The starting design was a helical minibinder of 87 residues, which laid its second and third helices against a winged helix DNA-binding protein from Alphaproteobacteria.

The target's sequence: MDETTSRPKRALVPDTKAALEDIRQTLSQLVGYHLRRASVYDMNGAVAALEAVDARPITMSVLVSIVEQPGRTSADICRILAIKRANIVGLLQALESRGLFTRRDDPADQRLQRLYPTPEGIEAARHWLSLVQAHEDRILARLSAGERAELRRLLALVWADERTEDG

The starting binder's sequence: SRRETAERMIRLAQELLEIGPEEDEELEERRAELVAEAEAAVAEFSKAPLTAEEREFKRLYAKFQEAQFEQDEEMMAEILERLEALL

The predicted pose of the binder on its target:
């Protein structure tokens, strides 16, 4: 009888260490990991930047969309900003109660309302954008102007419809 | 009164988290109601000047609302716990 069985004192430690190292490197190679972490950084700062004007990043985006092209419908804004239809009604009510835009019936379809900024809404959009731009300058300070432009372009390619991103 | 408004804001946030992101027609209508009520409650909360603690609560609530827009249920839940702790 010469069965020699030897059990390692521990699982193959070098193989286990290599597997753990590979897993750690794999996580940091995922673009989505960095997107999530960067998104939290941006959101926290944008919320703080807009606090003084009693606004939020999403309410600013809605107002800017109205100012950018007067006559948009709520459906247009939902499509452009990837907002669920359920979420836009309260956002528009909040902006409207502040006198930042008005509604007009569409002459061809009375159930369709088009949104137009007021002079106060145009000024608010400009001011709110400047606050967020200052915030972005701070958090992106380690990137060159060229790197910021490239980052913007690449991120848009990930989420935007090809027809929307002609350029 | 402001404490009552903050408690209502938390209840609205709890209900928004529970209803989730499903695209059911009835849930979308309910979600729209909850979002509008949350916006109105925030406006009521902010009617008078806020203390430093109240400003922090409002800022944290704004982060919850942005997370809800992004359908980030994990972030919504984390922020909701923090909101409840402040109350």
């Amino acid at each position: 009888m010469d069965e020699t069985t030897s059990r390692p004192k521990r699982a193959l430690v070098p193989d286990t260490k290599a597997a753990l190292e590979d897993i750690r490197q794999t996580l940091s190679q995922l673009v989505g990991y960095h997107l999530r972490r960067a998104s939290v950084y941006d959101m926290n700062g944008a919320v703080a930047a807009l606090e003084a004007v009693d606004a939020r990043p999403i309410t600013m985006s809605v107002l800017v969309s109205i100012v950018e092209q007067p006559g948009r419908t709520s459906a247009d804004i939902c499509r452009i900003l990837a907002i669920k239809r359920a979420n836009i009604v309260g956002l528009l009510q909040a902006l409207e109660s502040r006198g930042l835009f008005t509604r007009r019936d569409d002459p061809a379809d009375q159930r369709l309302q088009r949104l137009y900024p007021t002079p106060e809404g145009i000024e608010a959009a400009r001011h709110w954008l400047s606050l967020v731009q200052a915030h972005e300058d701070r958090i992106l300070a380690r990137l060159s102007a060229g790197e910021r432009a490239e980052l913007r372009r690449l991120l848009a390619l990930v989420w935007a419809d090809e027809r929307t991103e002609d350029g | 009164s402001r404490r009552e408004t903050a408690e209502r804001m938390i209840r609205l946030a709890q209900e928004l988290l529970e209803i989730g992101p499903e695209e059911d027609e009835e849930l979308e209508e309910r979600r729209a109601e909850l979002v509008a009520e949350a916006e109105a409650a925030v406006a009521e909360f902010s009617k008078a000047p806020l203390t430093a603690e109240e400003r922090e609560f409002k800022r944290l609530y704004a982060k919850f609302q942005e997370a809800q827009f992004e359908q980030d249920e994990e972030m919504m839940a984390e922020i909701l716990e923090r909101l409840e702790a402040l109350l």

The binder's second helix lay along the target's Ala86, Asn87 and Gly90. Its third ran from the target's Glu51 and Asp54 past Arg56 and Ile58, and the loop beyond met Lys84. Every structure and binding effect here was computed, and none was measured. Each design was compared with the template, the best so far, and mutations always refer to the binder.

With arginine 31 to asparagine, alanine 36 to glycine, alanine 62 to glycine and phenylalanine 69 to leucine, the target was predicted to find a much looser partner. No reliable pose emerged. Ala62 had rested on the target's Arg56, and Phe69 on its Ile58 and Ile83. Smaller side chains may have thinned that packing, and glycines can weaken helices.

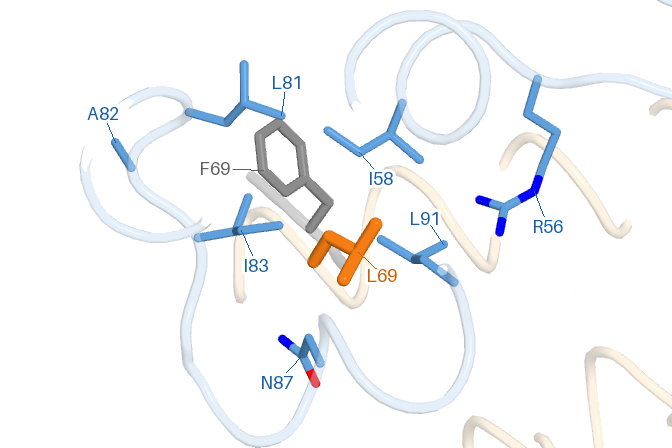
Phenylalanine 69 to leucine near the target's Ile58 and Ile83, with the old side chain gray, the new one orange and target residues blue. Throughout, dashed lines are the polar contacts of just the one model drawn; the description keeps to bonds found in a majority of the models.

I called alanine 32 to glutamate with alanine 36 to isoleucine a predicted winner for binding. Glu32 kept the contact with the target's Ala86 and added Val89. Ile36 also settled against Val89, whereas alanine had only grazed Gly90 and Gln93. Covering that hydrophobic valine plausibly helped, and both mutations entered the template.

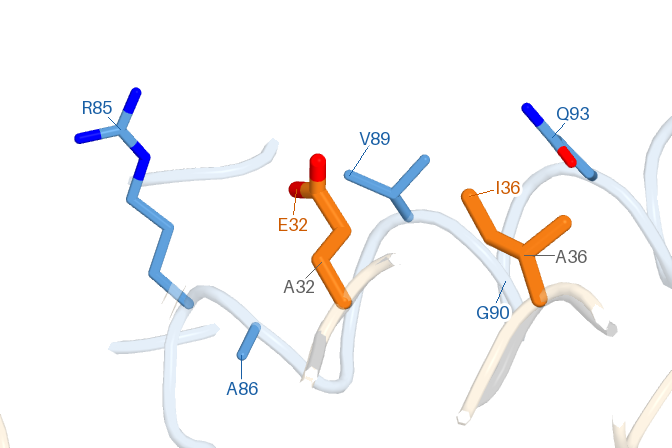
Alanine 32 to glutamate and alanine 36 to isoleucine beside the target's Ala86, Val89 and Gln93.

For isoleucine 36 to leucine with alanine 62 to methionine, the predicted outcome was a large loss of affinity. The model could not place the binder with confidence. Leucine may have fitted the target's Val89 differently, or methionine may have crowded its Arg56.

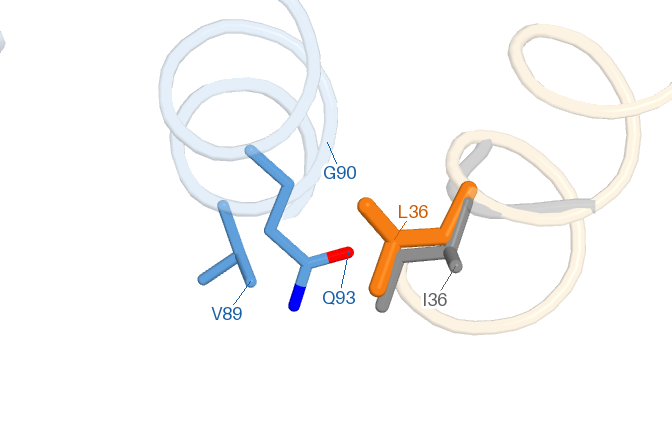
Isoleucine 36 to leucine, laid onto the template's pose near the target's Val89.

Given glutamine 71 to glutamate and arginine 82 to glutamate, the binder became a tighter partner in the model. Position 71 still lay against the target's Lys84, but now formed a salt bridge with it. That seemed the likelier cause, since position 82 had no lasting target contact before or after. Both were carried forward.

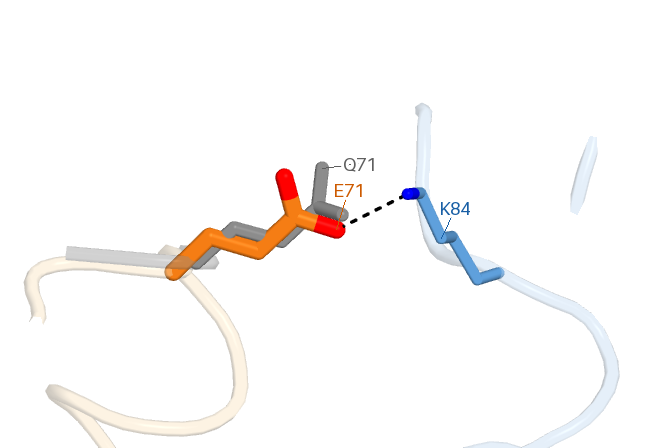
Glutamine 71 to glutamate beside the target's Lys84.

I counted isoleucine 36 to arginine with lysine 63 to serine a heavy loser for predicted binding. Its placement was uncertain. Ile36 had covered the target's Val89 and Gln93, while Lys63 had hydrogen-bonded to Asn44 and leaned on Val47, a reach serine probably lacked.

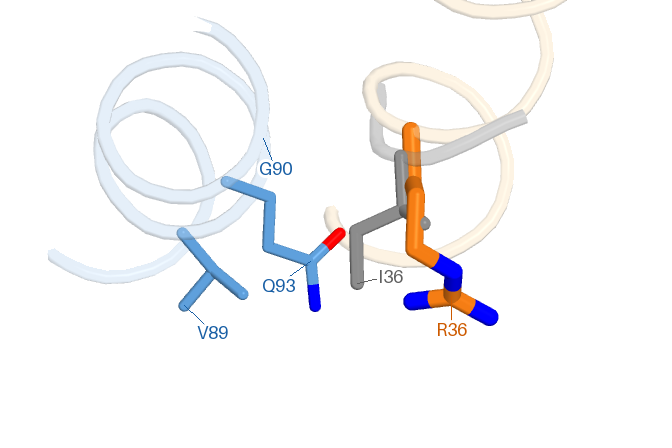
Isoleucine 36 to arginine near the target's Val89 and Gln93.

Next came isoleucine 36 to threonine, alanine 62 to leucine, glutamate 66 to leucine and phenylalanine 69 to isoleucine. Predicted affinity fell sharply, with no dependable pose. Glu66 had bridged to the target's Arg56, hydrogen-bonded to the Ile58 backbone and packed against Met43, Pro57 and Ile58. Leucine could make neither polar bond, though any of the four mutations might have contributed.

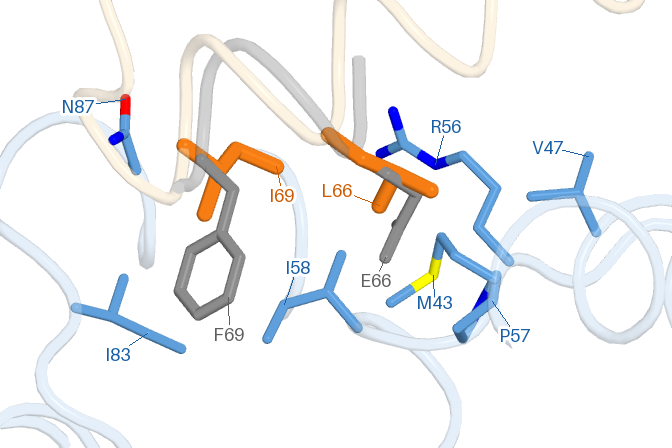
Glutamate 66 to leucine and phenylalanine 69 to isoleucine near the target's Arg56, Pro57 and Ile58.

With lysine 58 to asparagine and glutamate 71 to tyrosine, the target was expected to hold the binder far more loosely. The pose became doubtful, perhaps because neutral residues replaced the salt bridges to the target's Asp54 and Lys84.

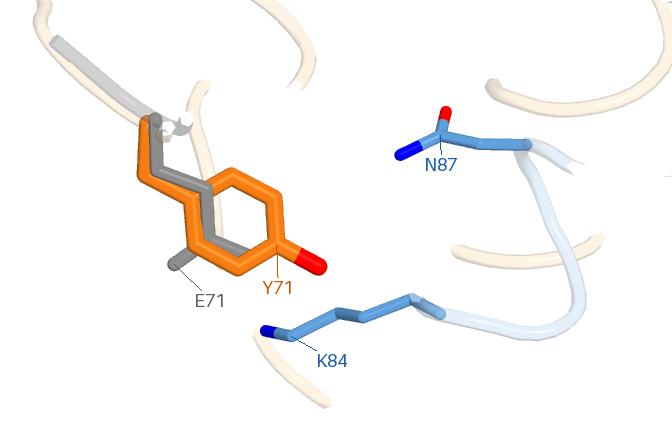
Glutamate 71 to tyrosine, laid onto the template's pose near the target's Lys84 and Asn87.

I marked glutamate 39 to tyrosine with glutamine 68 to isoleucine as a big predicted loser. No convincing complex formed. Glu39 had paired with the target's Arg56, and Gln68 had hydrogen-bonded to Asn87. Tyrosine lacked the charge for the first job, and isoleucine the polar group for the second.

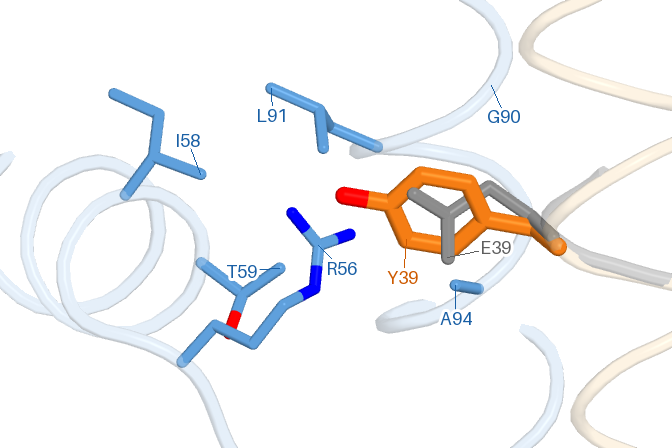
Glutamate 39 to tyrosine, laid onto the template's pose near the target's Arg56 and Gly90.

For isoleucine 36 to glutamate with glutamate 74 to arginine, the forecast was a large drop in affinity. Glu36 still touched the target's Val89 but lost Gln93, and put a charge against a hydrophobic side chain. Arg74 brought positive charge near the target's own Arg36. Either could have hurt.

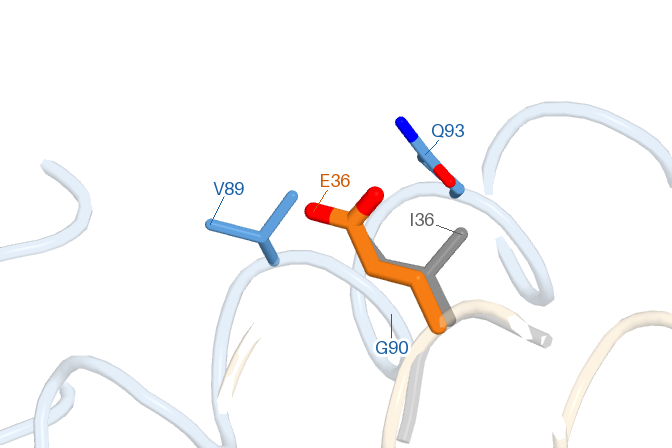
Isoleucine 36 to glutamate near the target's Val89 and Gln93.

Arginine 31 to alanine, lysine 63 to leucine, glutamate 66 to aspartate and glutamate 71 to phenylalanine made a much looser modelled partner. It lacked a trustworthy pose. Together, these mutations put at risk the contacts with the target's Ala86, Asn44, Arg56 and Lys84, respectively.

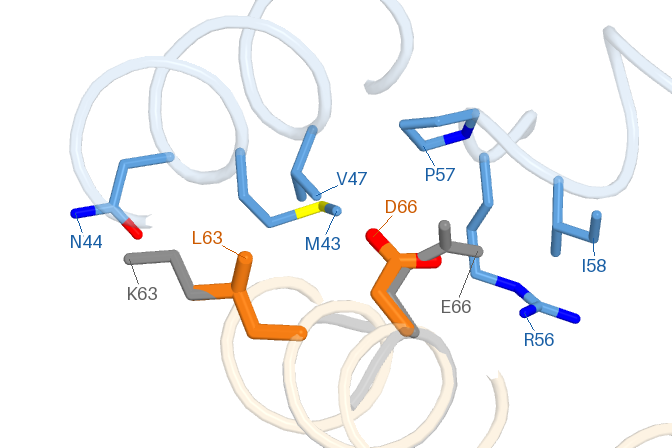
Glutamate 66 to aspartate and lysine 63 to leucine, laid onto the template's pose near the target's Asn44, Arg56 and Ile58.

I called glutamate 23 to serine with glutamate 28 to lysine a major loser for computed binding. Glu23 had formed a salt bridge with the target's Lys84, while serine made no lasting contact. Lys28 brushed the target's Arg85 and Ala86. The binder's Glu22 moved against Lys84, but this positive patch apparently preferred a more acidic neighbor.

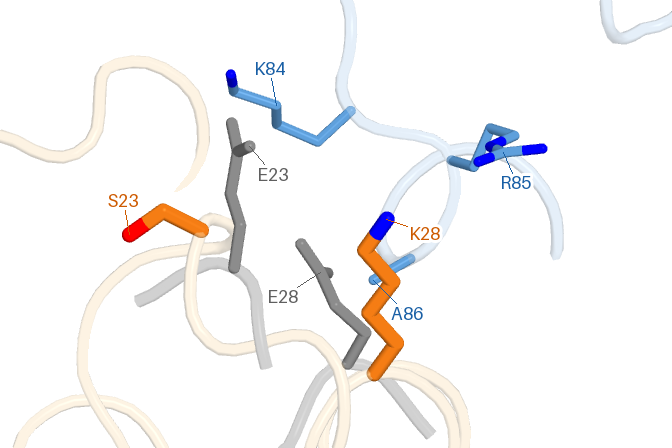
Glutamate 28 to lysine and glutamate 23 to serine near the target's Lys84, Arg85 and Ala86.

Then came arginine 31 to methionine, arginine 55 to phenylalanine, glutamine 65 to glutamate and aspartate 72 to glutamine. The prediction was a steep loss of affinity, without a settled pose. Arg31 had rested on the target's Ala86, and Gln65 had hydrogen-bonded to Arg56; the other two were peripheral. Glutamate might have seemed to suit Arg56, and the contacts did not explain the loss.

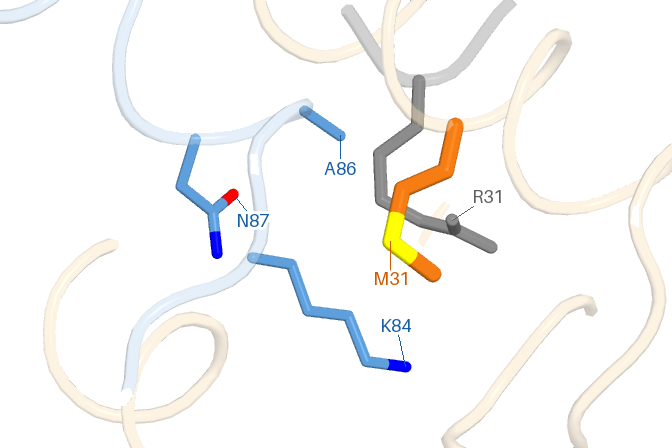
Arginine 31 to methionine near the target's Lys84, Ala86 and Asn87.

With glutamate 28 to aspartate, glutamate 39 to glutamine, arginine 55 to leucine and glutamate 71 to leucine, the target was predicted to find a far weaker partner. The arrangement was unresolved. Positions 28 and 55 had made only glancing contacts, so I suspected the loss of the acids facing the target's Arg56 and Lys84.

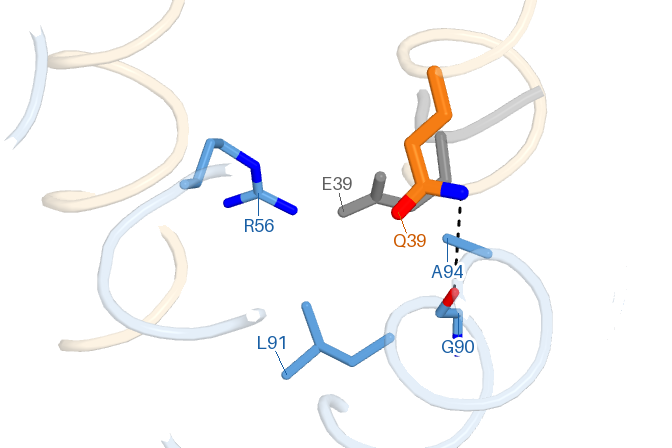
Glutamate 39 to glutamine near the target's Arg56 and Gly90.

I judged glutamine 68 to asparagine with phenylalanine 69 to serine a heavy predicted loser. The binder found no secure position. The shorter amide may have fallen short of the target's Asn87, and serine had no ring to cover its Ile58.

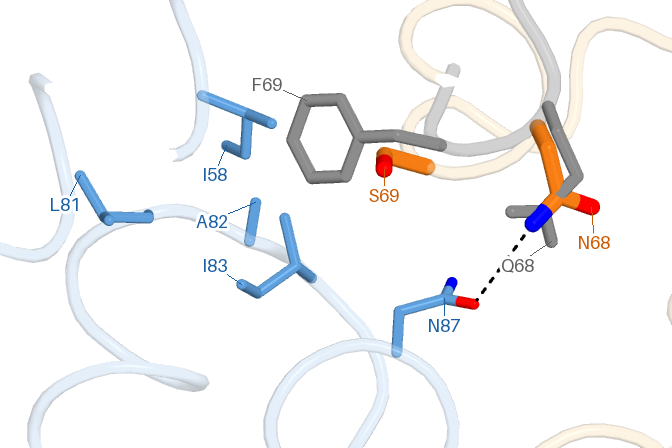
Phenylalanine 69 to serine and glutamine 68 to asparagine near the target's Ile58 and Asn87.

For glutamate 39 to aspartate with glutamate 66 to aspartate, computed affinity dropped a long way. No credible pose remained. Both glutamates had paired with the target's Arg56, and each replacement kept the charge but was one carbon shorter. Reach therefore seemed to matter for at least one of them.

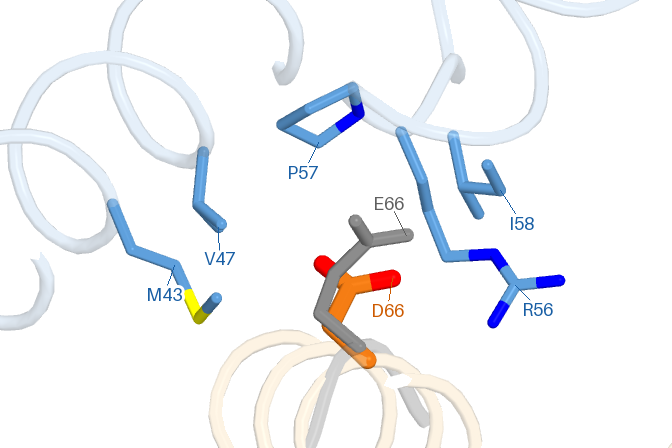
Glutamate 66 to aspartate near the target's Arg56, Pro57 and Ile58.

Given lysine 63 to arginine and glutamate 74 to arginine, the binder was an essentially unchanged partner in the model, and the template stayed. Arg63 preserved lysine's contacts with the target's Asn44 and Val47. Arg74 again approached the target's Arg36, and its being tolerated here suggested that the binder's Glu36 had driven the earlier loss.

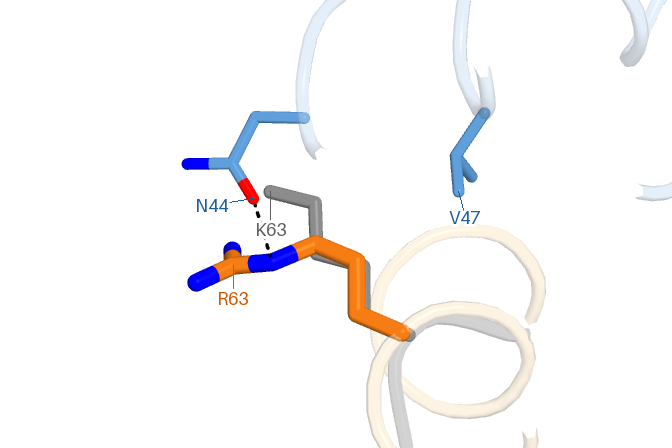
Lysine 63 to arginine beside the target's Asn44 and Val47.

I called glutamate 32 to arginine, glutamine 65 to phenylalanine, phenylalanine 69 to tyrosine and glutamate 71 to phenylalanine a large loser for expected binding. The pose was unreliable. The new phenylalanines could supply neither Gln65's hydrogen bond to the target's Arg56 nor Glu71's salt bridge to Lys84, so tyrosine could not be judged separately.

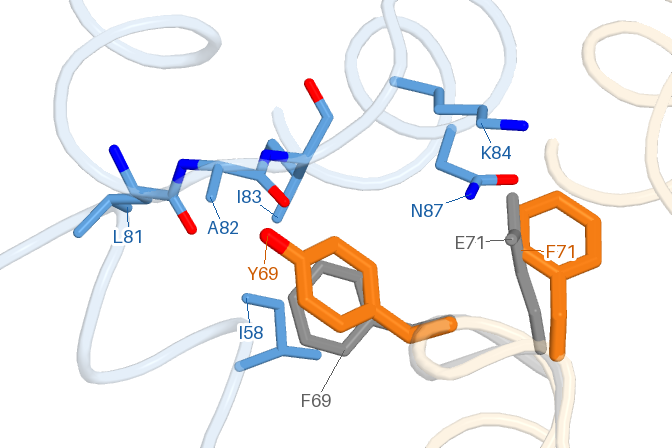
Phenylalanine 69 to tyrosine and glutamate 71 to phenylalanine, laid onto the template's pose near the target's Ile58, Ile83 and Lys84.

For glutamate 28 to aspartate, serine 46 to asparagine, lysine 63 to arginine and phenylalanine 69 to histidine, the predicted outcome was a gain of affinity. His69 touched the target's Ile58 and Ile83, where the template's phenylalanine had held only Ile58. Arg63 kept the old contacts, while Asp28 and Asn46 merely brushed the target's Ala86 and Asp54. The binder's Lys58 also gained a salt bridge and a backbone hydrogen bond with the target's Glu51. No one mutation could take the credit, and all four were kept.

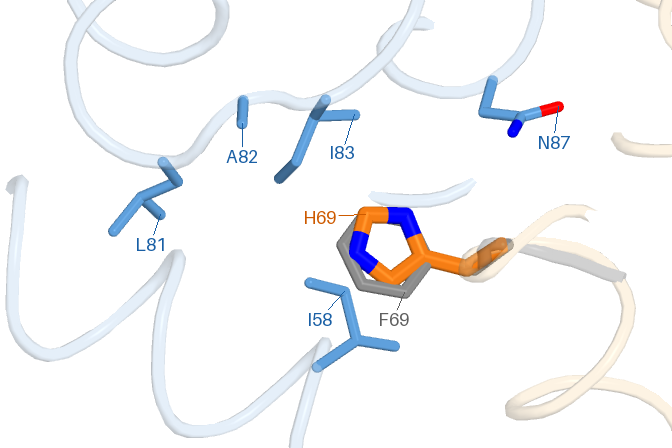
Phenylalanine 69 to histidine near the target's Ile58 and Ile83.

That design was the best overall, with a confidently modelled interface and far better predicted binding than the start.

Its sequence: SRRETAERMIRLAQELLEIGPEEDEELDERREELVIEAEAAVAEFNKAPLTAEEREFKRLYARFQEAQHEEDEEMMAEILEELEALL

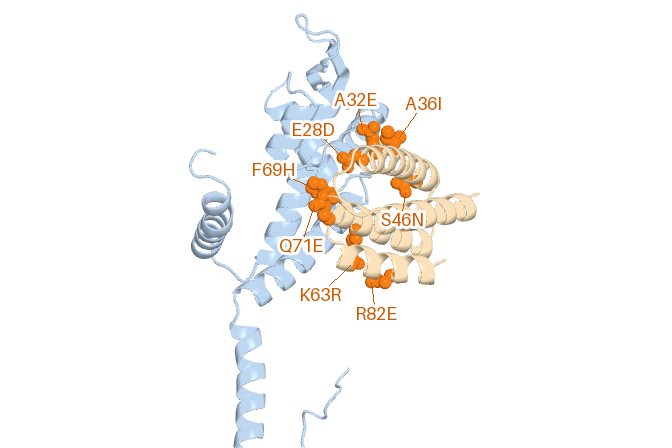
The whole final complex, with the target pale blue, the binder pale orange and side chains that differ from the start as orange spheres.

So what did this target want? The predictions favored full-length glutamates at binder positions 39 and 66 around the target's Arg56, with Gln65 and a small Ala62 alongside. They favored acids at 23 and 71 for the target's Lys84, and lysine at 58 for its Glu51 and Asp54. Isoleucine at 36, with Glu32, suited the target's Val89, and a ring at 69, histidine or phenylalanine, suited its Ile58. Position 63 accepted lysine or arginine for the target's Asn44 and Val47, while Gln68 served its Asn87.

The predictions went against shortening or neutralizing those charged side chains, adding bulk at 62, charging position 36 and bringing positive charge toward the target's Lys84 and Arg85. Because the mutations always came in groups, these were inferences from combinations, and real binding remained untested.